The target is a YCII-related domain-containing protein from Flavobacteriaceae.

Target sequence: MKEFMFLFRGDNEVWDSKSPEEQQKHMQEWQKWIGEMAQQEKFVGGERLYSHGNTIHPGGTKVTDRPLTEGKELVGGYLVIKANNLGEATEMAKDCPALQWDSYVEVREVWPES

Starting nanobody, numbered sequentially along the chain: EVQLVESGGGVVQPGGSLRLSCAASGSNLNFIYMYWYRQAAGIERELIATIDNLDDTDYVDSVKGRFTISRDNSENTMYLQMNSLRAEDTGLYYCAALRIKGHRWRVYWGQGTLVTVSS

Here is the predicted structure of the unmutated complex.
Amino acid sequence: MKEFMFLFRGDNEVWDSKSPEEQQKHMQEWQKWIGEMAQQEKFVGGERLYSHGNTIHPGGTKVTDRPLTEGKELVGGYLVIKANNLGEATEMAKDCPALQWDSYVEVREVWPES
Amino acid sequence: EVQLVESGGGVVQPGGSLRLSCAASGSNLNFIYMYWYRQAAGIERELIATIDNLDDTDYVDSVKGRFTISRDNSENTMYLQMNSLRAEDTGLYYCAALRIKGHRWRVYWGQGTLVTVSS
Repeated sequence: MKEFMFLFRGDNEVWDSKSPEEQQKHMQEWQKWIGEMAQQEKFVGGERLYSHGNTIHPGGTKVTDRPLTEGKELVGGYLVIKANNLGEATEMAKDCPALQWDSYVEVREVWPES
Repeated sequence: EVQLVESGGGVVQPGGSLRLSCAASGSNLNFIYMYWYRQAAGIERELIATIDNLDDTDYVDSVKGRFTISRDNSENTMYLQMNSLRAEDTGLYYCAALRIKGHRWRVYWGQGTLVTVSS
């Protein structure tokens, strides 16, 4: 199988506006979705990212103290999964809980190890 | 780093019993799901049992009523009690775990333990 990266894009405003109880329920939906992919041996790993960071510009001398993209284009996290092709990976991504919270899932194929 | 090590495999007669263990090493072990898989020669590895962080269990039909998955969080160990063993239960048995630490997700695998059921 090939590997695909899911890039989760969006700002934290929707998340931050929810009650702790709503946030906990949302995290349980993520655990279920990831757990189902892991059970099928299709899950590799993933991480959530903070919204802050730095950008080093071409040439290497200019540094701005923010990510290159903002708002709905900001990458807030990623997963790597296994699928036979982009179509299958896309269908798997449609079940992502973030899609109900005004976020996007971008699906990209990972270069093979060899 | 988290490592899973299976043990308890061996040779047993049909109708016999074995208890497999899956010991986890490491700190801050927040396993959401733990799994047992088996692989017979020439066949794809199959999921046989699952336990979640609330101790809810699930089994494939071929092992229901004969196998019991359990875990001991105080020792970071998962078990598979296998009763009424049959020749078709022969294979490599793997444990796996889905772990969350903060917002980082990882799956870990053991190397497998061999179970042979033969008369």

All structures and outcomes described here are computed predictions, plausible but unverified by experiment.

## Candidate 1: positions 32 and 103

Once I to V at position 32 and H to G at position 103 are in the binder, predicted affinity is much higher. In CDR1, V32 rests against target Q31 as isoleucine did. In CDR3, G103 gives up histidine's packing against target R48 but keeps the backbone hydrogen bond to it. Binder L98 also loses touch with target A38. These contacts do not explain the gain, and neither edit can be credited alone. Both carry forward.

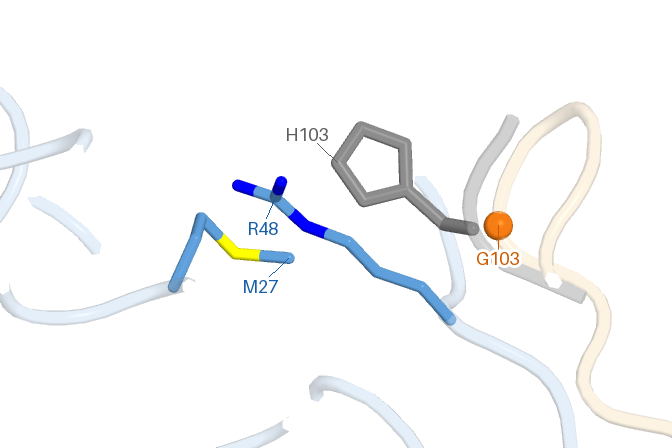
H to G at position 103 near target M27 and R48, with the old side chain gray, the new residue orange and target residues blue. Here and below, any dashes link polar atoms that lie close in one sampled model; the description keeps to bonds found in a majority of the models.

## Candidate 2: position 104

The R to Y edit at position 104 compromises predicted affinity. Tyrosine still lies against target E47, but it has no positive charge to replace arginine's salt bridge, which probably accounts for the loss.

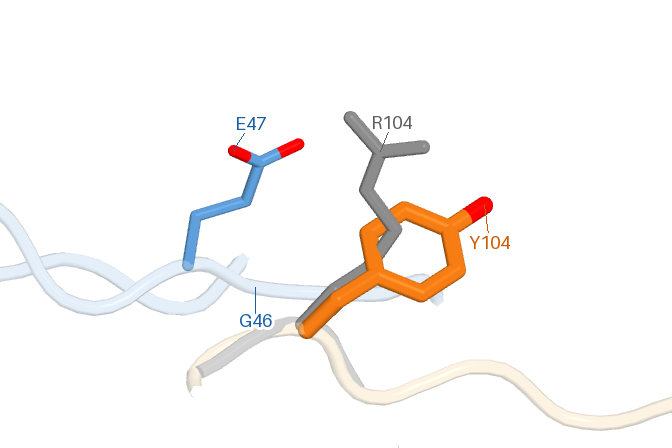
R to Y at position 104, beside target G46 and E47.

## Candidate 3: position 35

All told, the variant with Y to V at position 35 is expected to bind much more weakly. Tyrosine reaches a target helix, hydrogen bonding to the backbone of G35 and packing against Q39. Valine is short, has no hydroxyl and only grazes target Q39. A new hydrogen bond from binder N53 to target Q31 apparently cannot compensate.

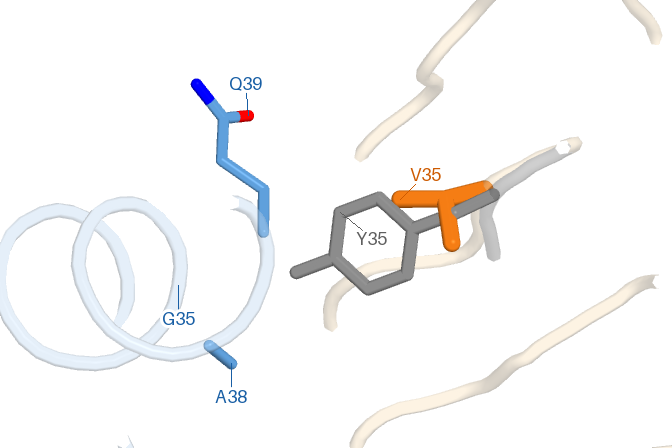
Y to V at position 35, with target G35, A38 and Q39.

## Candidate 4: position 32

The predicted effect of V to N at position 32 on binding, judged against the running best, is a reduction. Asparagine keeps the packing against target Q31 and adds a hydrogen bond to it, while binder W105 gains contact with target G46. The contacts alone do not explain the drop; stripping water from the amide may cost more than the new bond returns.

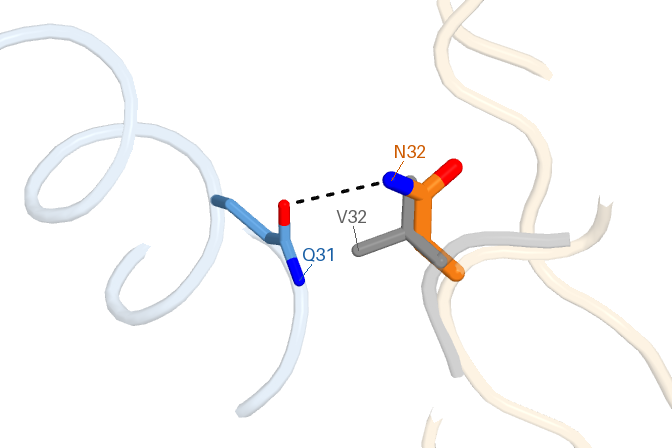
V to N at position 32, next to target Q31.

## Candidate 5: position 107

Judged against the running best, V to F at position 107 confers greatly diminished predicted binding. Valine sits against target F43, whereas phenylalanine meets target A38 instead. Nearby, binder W105 trades its contact with target Q31 for packing against G46 and E47. The ring seems too bulky for valine's place and may disturb its neighbors.

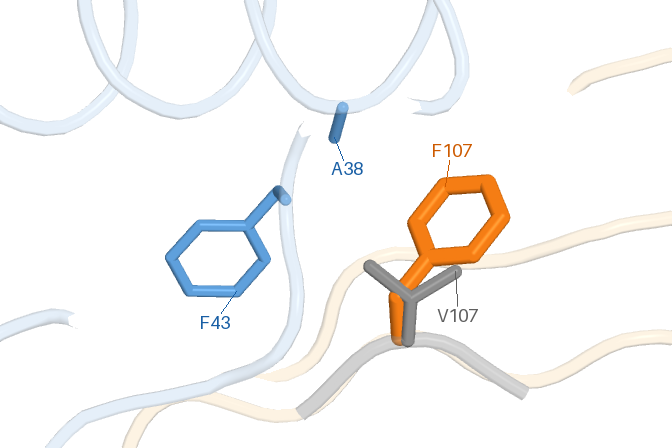
V to F at position 107, with target A38 and F43.

## Candidate 6: positions 33 and 104

With Y to T at position 33 and R to H at position 104 in the sequence, computed affinity is lower. T33 hydrogen bonds to target Q31 in place of tyrosine's packing on target G35. H104, likely uncharged, offers target E47 a hydrogen bond instead of a salt bridge. Binder V32 and W105 both leave target Q31, while W105 picks up target F8 and W30, and binder L54 meets target Q28. The lost charge pair plausibly contributes, as in candidate 2.

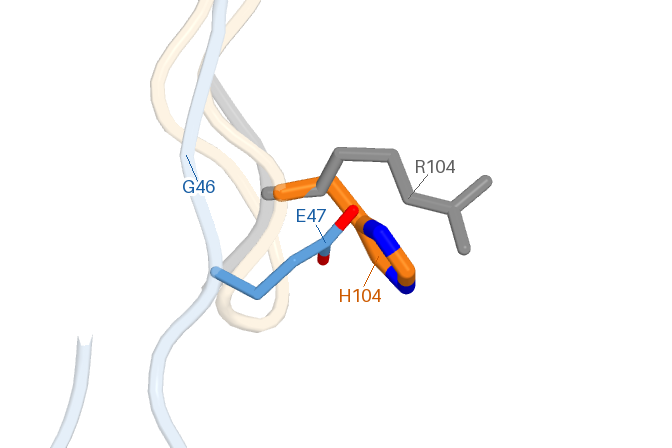
R to H at position 104, beside target G46 and E47.

## Candidate 7: position 28

The N to T edit at position 28 leaves predicted affinity about the same. Neither side chain holds a lasting contact with the target, which fits the neutral result, although binder W105 gains contact with target W30. The running best keeps N28.

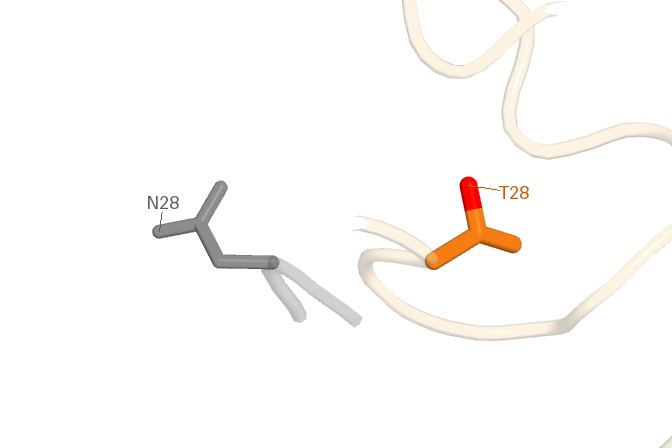
N to T at position 28, with the old binder laid onto the new pose and no target residue close enough to draw.

## Candidate 8: position 98

Overall, the variant with L to E at position 98 is predicted to bind far more weakly. Leucine covers the hydrophobic target residues I34 and F43. Glutamate merely brushes target Q39, and the binder adopts a different pose. Burying a carboxylate against that nonpolar patch is probably too costly.

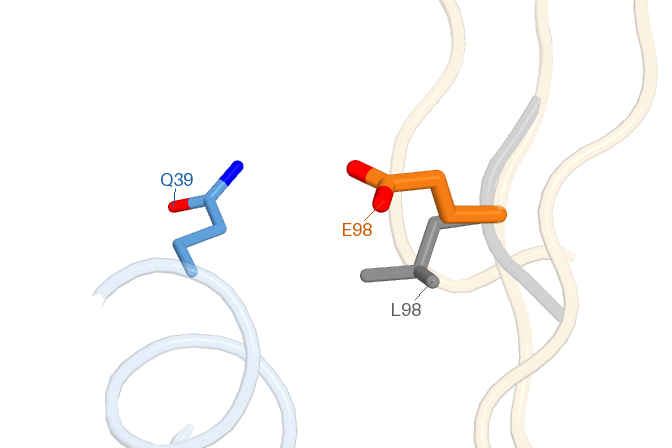
L to E at position 98 near target Q39, with the old binder laid onto the new pose.

## Candidate 9: positions 35 and 103

The effect of Y to F at position 35 and G to I at position 103 on modelled binding is a large reduction. No reliable pose emerges, so there are no new contacts to read. Phenylalanine lacks the hydroxyl that bonds to target G35, and branched isoleucine might hinder the backbone pairing with target R48. Either or both could contribute.

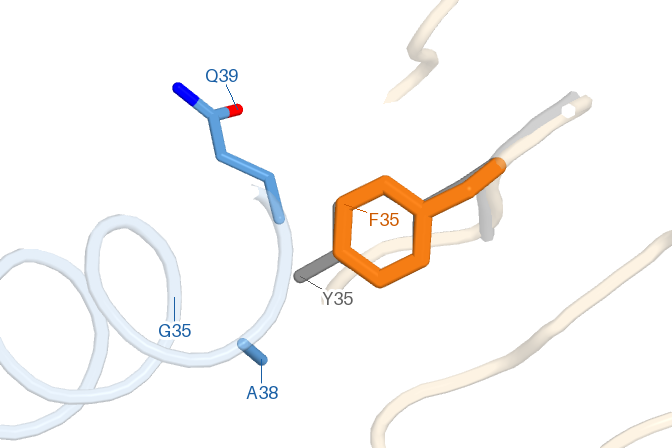
Y to F at position 35, with target G35, A38 and Q39.

## Candidate 10: positions 35 and 104

Against the running best, Y to F at position 35 with R to F at position 104 confers diminished predicted binding. F35 still packs against target Q39 but loses the hydrogen bond to target G35. F104 loses the salt bridge and only skims target G46 and E47. Both polar losses may matter. Because F35 permits a pose here, I103 likely has a part in the larger drop of candidate 9.

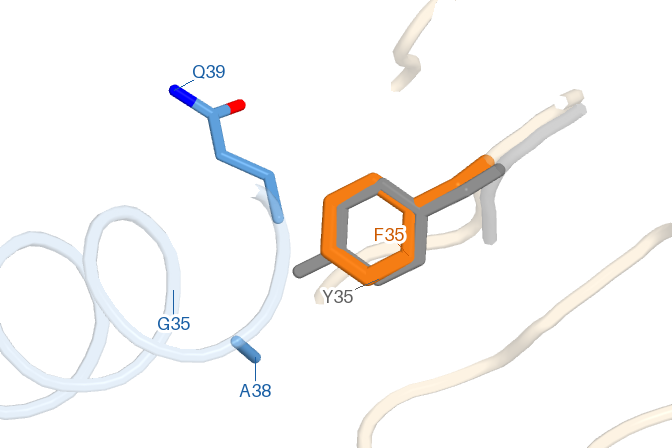
Y to F at position 35, alongside target G35, A38 and Q39.

## Candidate 11: position 100

Once I to L at position 100 is in the sequence, affinity is expected to be higher. Isoleucine packs against target Q31, while leucine makes only light contact with target M27 and Q31, and binder L98 regains target A38. Moving the side-chain branch away from the backbone may let CDR3 settle better, though the contacts offer little evidence. This candidate becomes the running best.

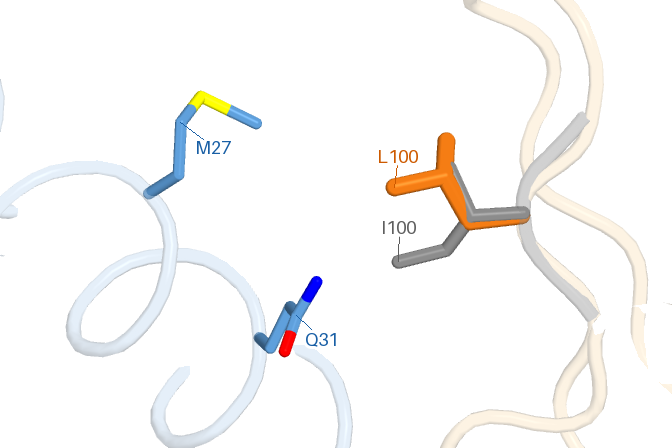
I to L at position 100, near target M27 and Q31.

## Candidate 12: position 99

The R to Y edit at position 99 compromises computed affinity. Neither residue engages the target consistently, so the contacts leave this loss unexplained.

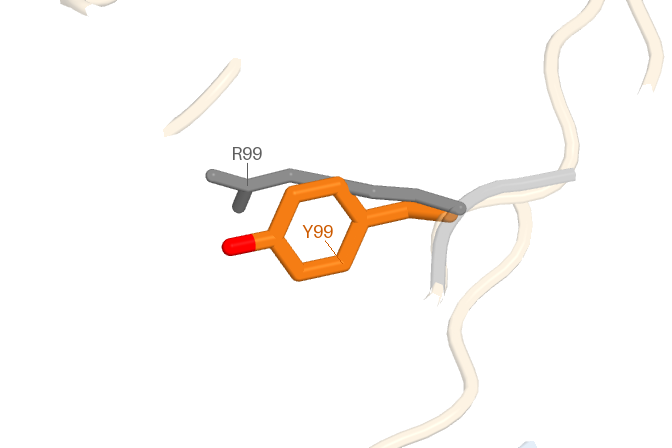
R to Y at position 99, with no target residue close enough to draw.

## Candidate 13: positions 100, 104 and 107

All told, the variant with L to F at position 100, R to Y at position 104 and V to A at position 107 is predicted to bind much more weakly. It cannot be placed on the target with confidence. Y104 removes the charge that pairs with target E47, a change already unfavorable alone. Alanine offers target F43 less surface, and phenylalanine may crowd target M27 and Q31, but each edit's share is unknown.

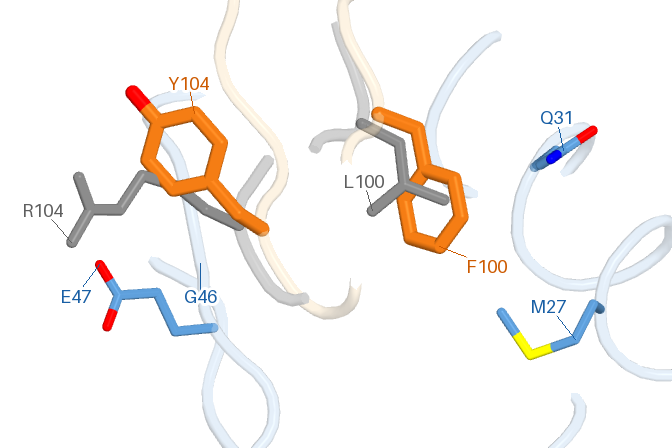
R to Y at position 104 and L to F at position 100, with target M27, Q31, G46 and E47.

## Candidate 14: positions 35 and 98

The predicted effect of Y to V at position 35 and L to D at position 98 on binding is a steep reduction. The model finds no dependable arrangement for the complex. The pair likely combines the problems of candidates 3 and 8, removing the bond to target G35 and bringing a negative charge to target I34 and F43.

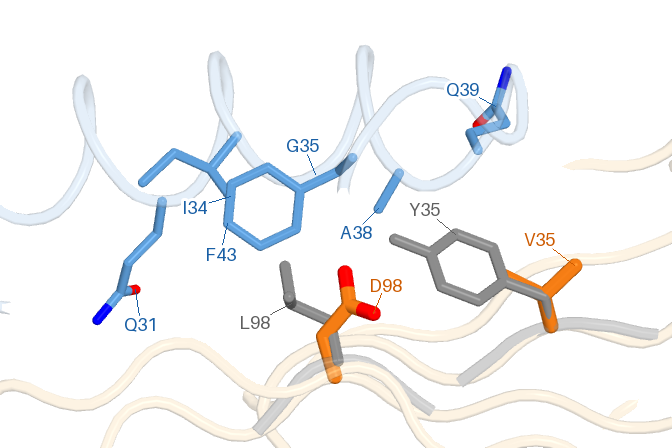
L to D at position 98 and Y to V at position 35, laid onto the earlier pose, with target Q31, I34, G35, A38, Q39 and F43.

## Candidate 15: positions 32, 104 and 107

Judged against the running best, V to L at position 32, R to N at position 104 and V to M at position 107 together confer diminished predicted binding. L32 loses hold of target Q31, N104 touches target E47 without a salt bridge, and flexible M107 stays against target F43. The pose shifts: binder Y33 leaves target K32 and G35 for Q31, binder Y35 moves its hydrogen bond to that glutamine's backbone, and the backbone of binder M34 bonds to the same residue. The missing salt bridge is one plausible cause among several.

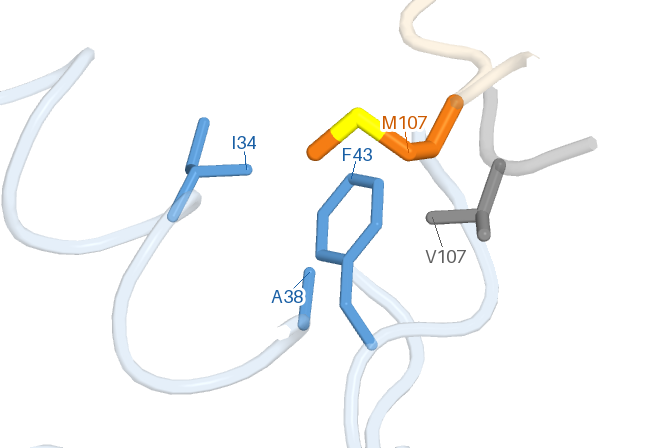
V to M at position 107, with target I34, A38 and F43.

## Candidate 16: positions 33, 35 and 103

Once Y to D at position 33, Y to P at position 35 and G to P at position 103 are in place, predicted affinity is far lower. The binder's placement is uncertain. The two tyrosines that cover target K32, G35 and Q39 are gone. Proline also restricts the backbone and lacks an amide hydrogen, so it could distort the strand at binder position 35 or the pairing with target R48.

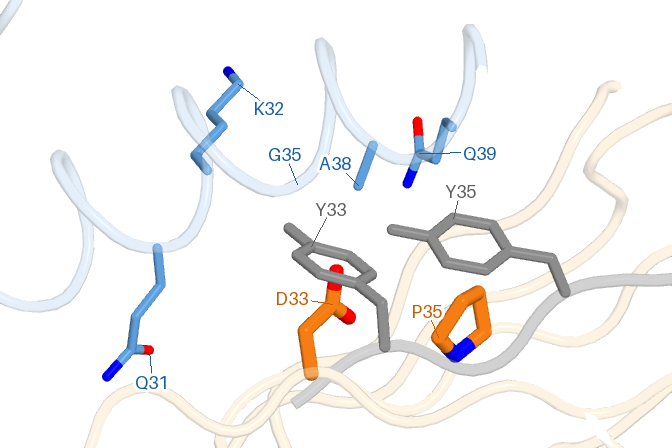
Y to D at position 33 and Y to P at position 35, with target Q31, K32, G35, A38 and Q39.

## Candidate 17: position 28

The N to I edit at position 28 spares predicted affinity, leaving it roughly unchanged. Like asparagine and threonine, isoleucine makes no persistent target contact here, so the position appears tolerant. The running best stays as it is.

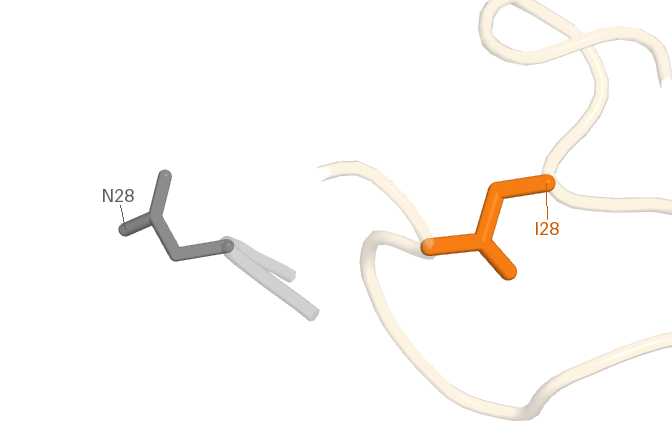
N to I at position 28, with the old binder laid onto the new pose and no target residue in range.

## Candidate 18: positions 28, 52 and 99

All told, the variant with N to I at position 28, D to N at position 52 and R to Y at position 99 is predicted to bind more strongly. None of these positions contacts the target steadily, before or after. Elsewhere, binder L100 settles against target Q31 and binder W105 reaches target L79, while binder L98 loses target A38. Alone, I28 is neutral and Y99 unfavorable, which suggests an indirect effect of N52 in CDR2 or of the combination; N52 is never tested alone. All three edits carry forward.

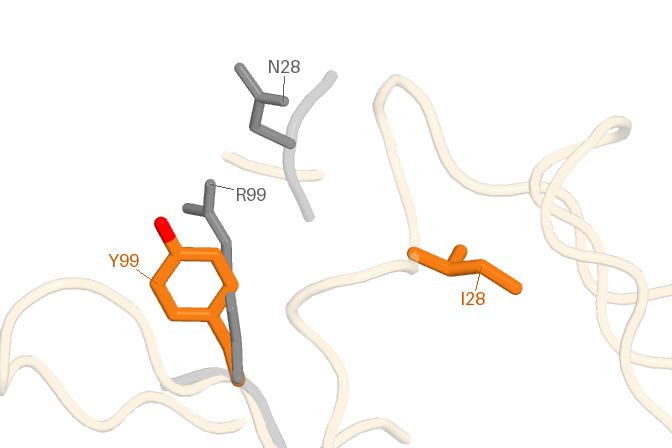
N to I at position 28 and R to Y at position 99, with the old binder laid onto the new pose and no target residue in range.

## The overall best and what the predictions favor

Candidate 18 is the overall best, with a confidently modelled interface and much stronger predicted binding than the start. It carries I28, V32, N52, Y99, L100 and G103.

Final sequence: EVQLVESGGGVVQPGGSLRLSCAASGSILNFVYMYWYRQAAGIERELIATINNLDDTDYVDSVKGRFTISRDNSENTMYLQMNSLRAEDTGLYYCAALYLKGGRWRVYWGQGTLVTVSS

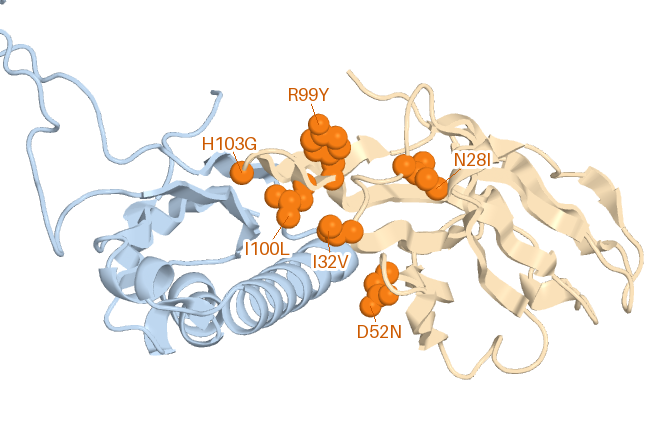
The whole final complex, with the target pale blue, the binder pale orange and side chains that differ from the start as orange spheres.

Along the target helix from Q31 to Q39, the predictions favor a small nonpolar residue at binder position 32 and tyrosines at 33 and 35, with the Y35 hydroxyl reaching the target backbone. Binder framework residues Y37, L47, R45 and W109, never varied, extend the interface over target Q39 and E41.

In CDR3, they favor aliphatic side chains: L98 against target I34 and F43, compact V107 against target F43, and leucine over isoleucine at 100. Binder G103 and W105 pair backbone to backbone with target R48 and G46, and the tryptophan ring joins the hydrophobic contacts. Binder R104 and R106 supply positive charge for target E47.

The predictions disfavor an acidic residue at binder position 98, a short side chain at 35, a bulky ring at 107 and loss of the charge at 104. Isoleucine and proline at 103 also look risky, although both appear only alongside other edits.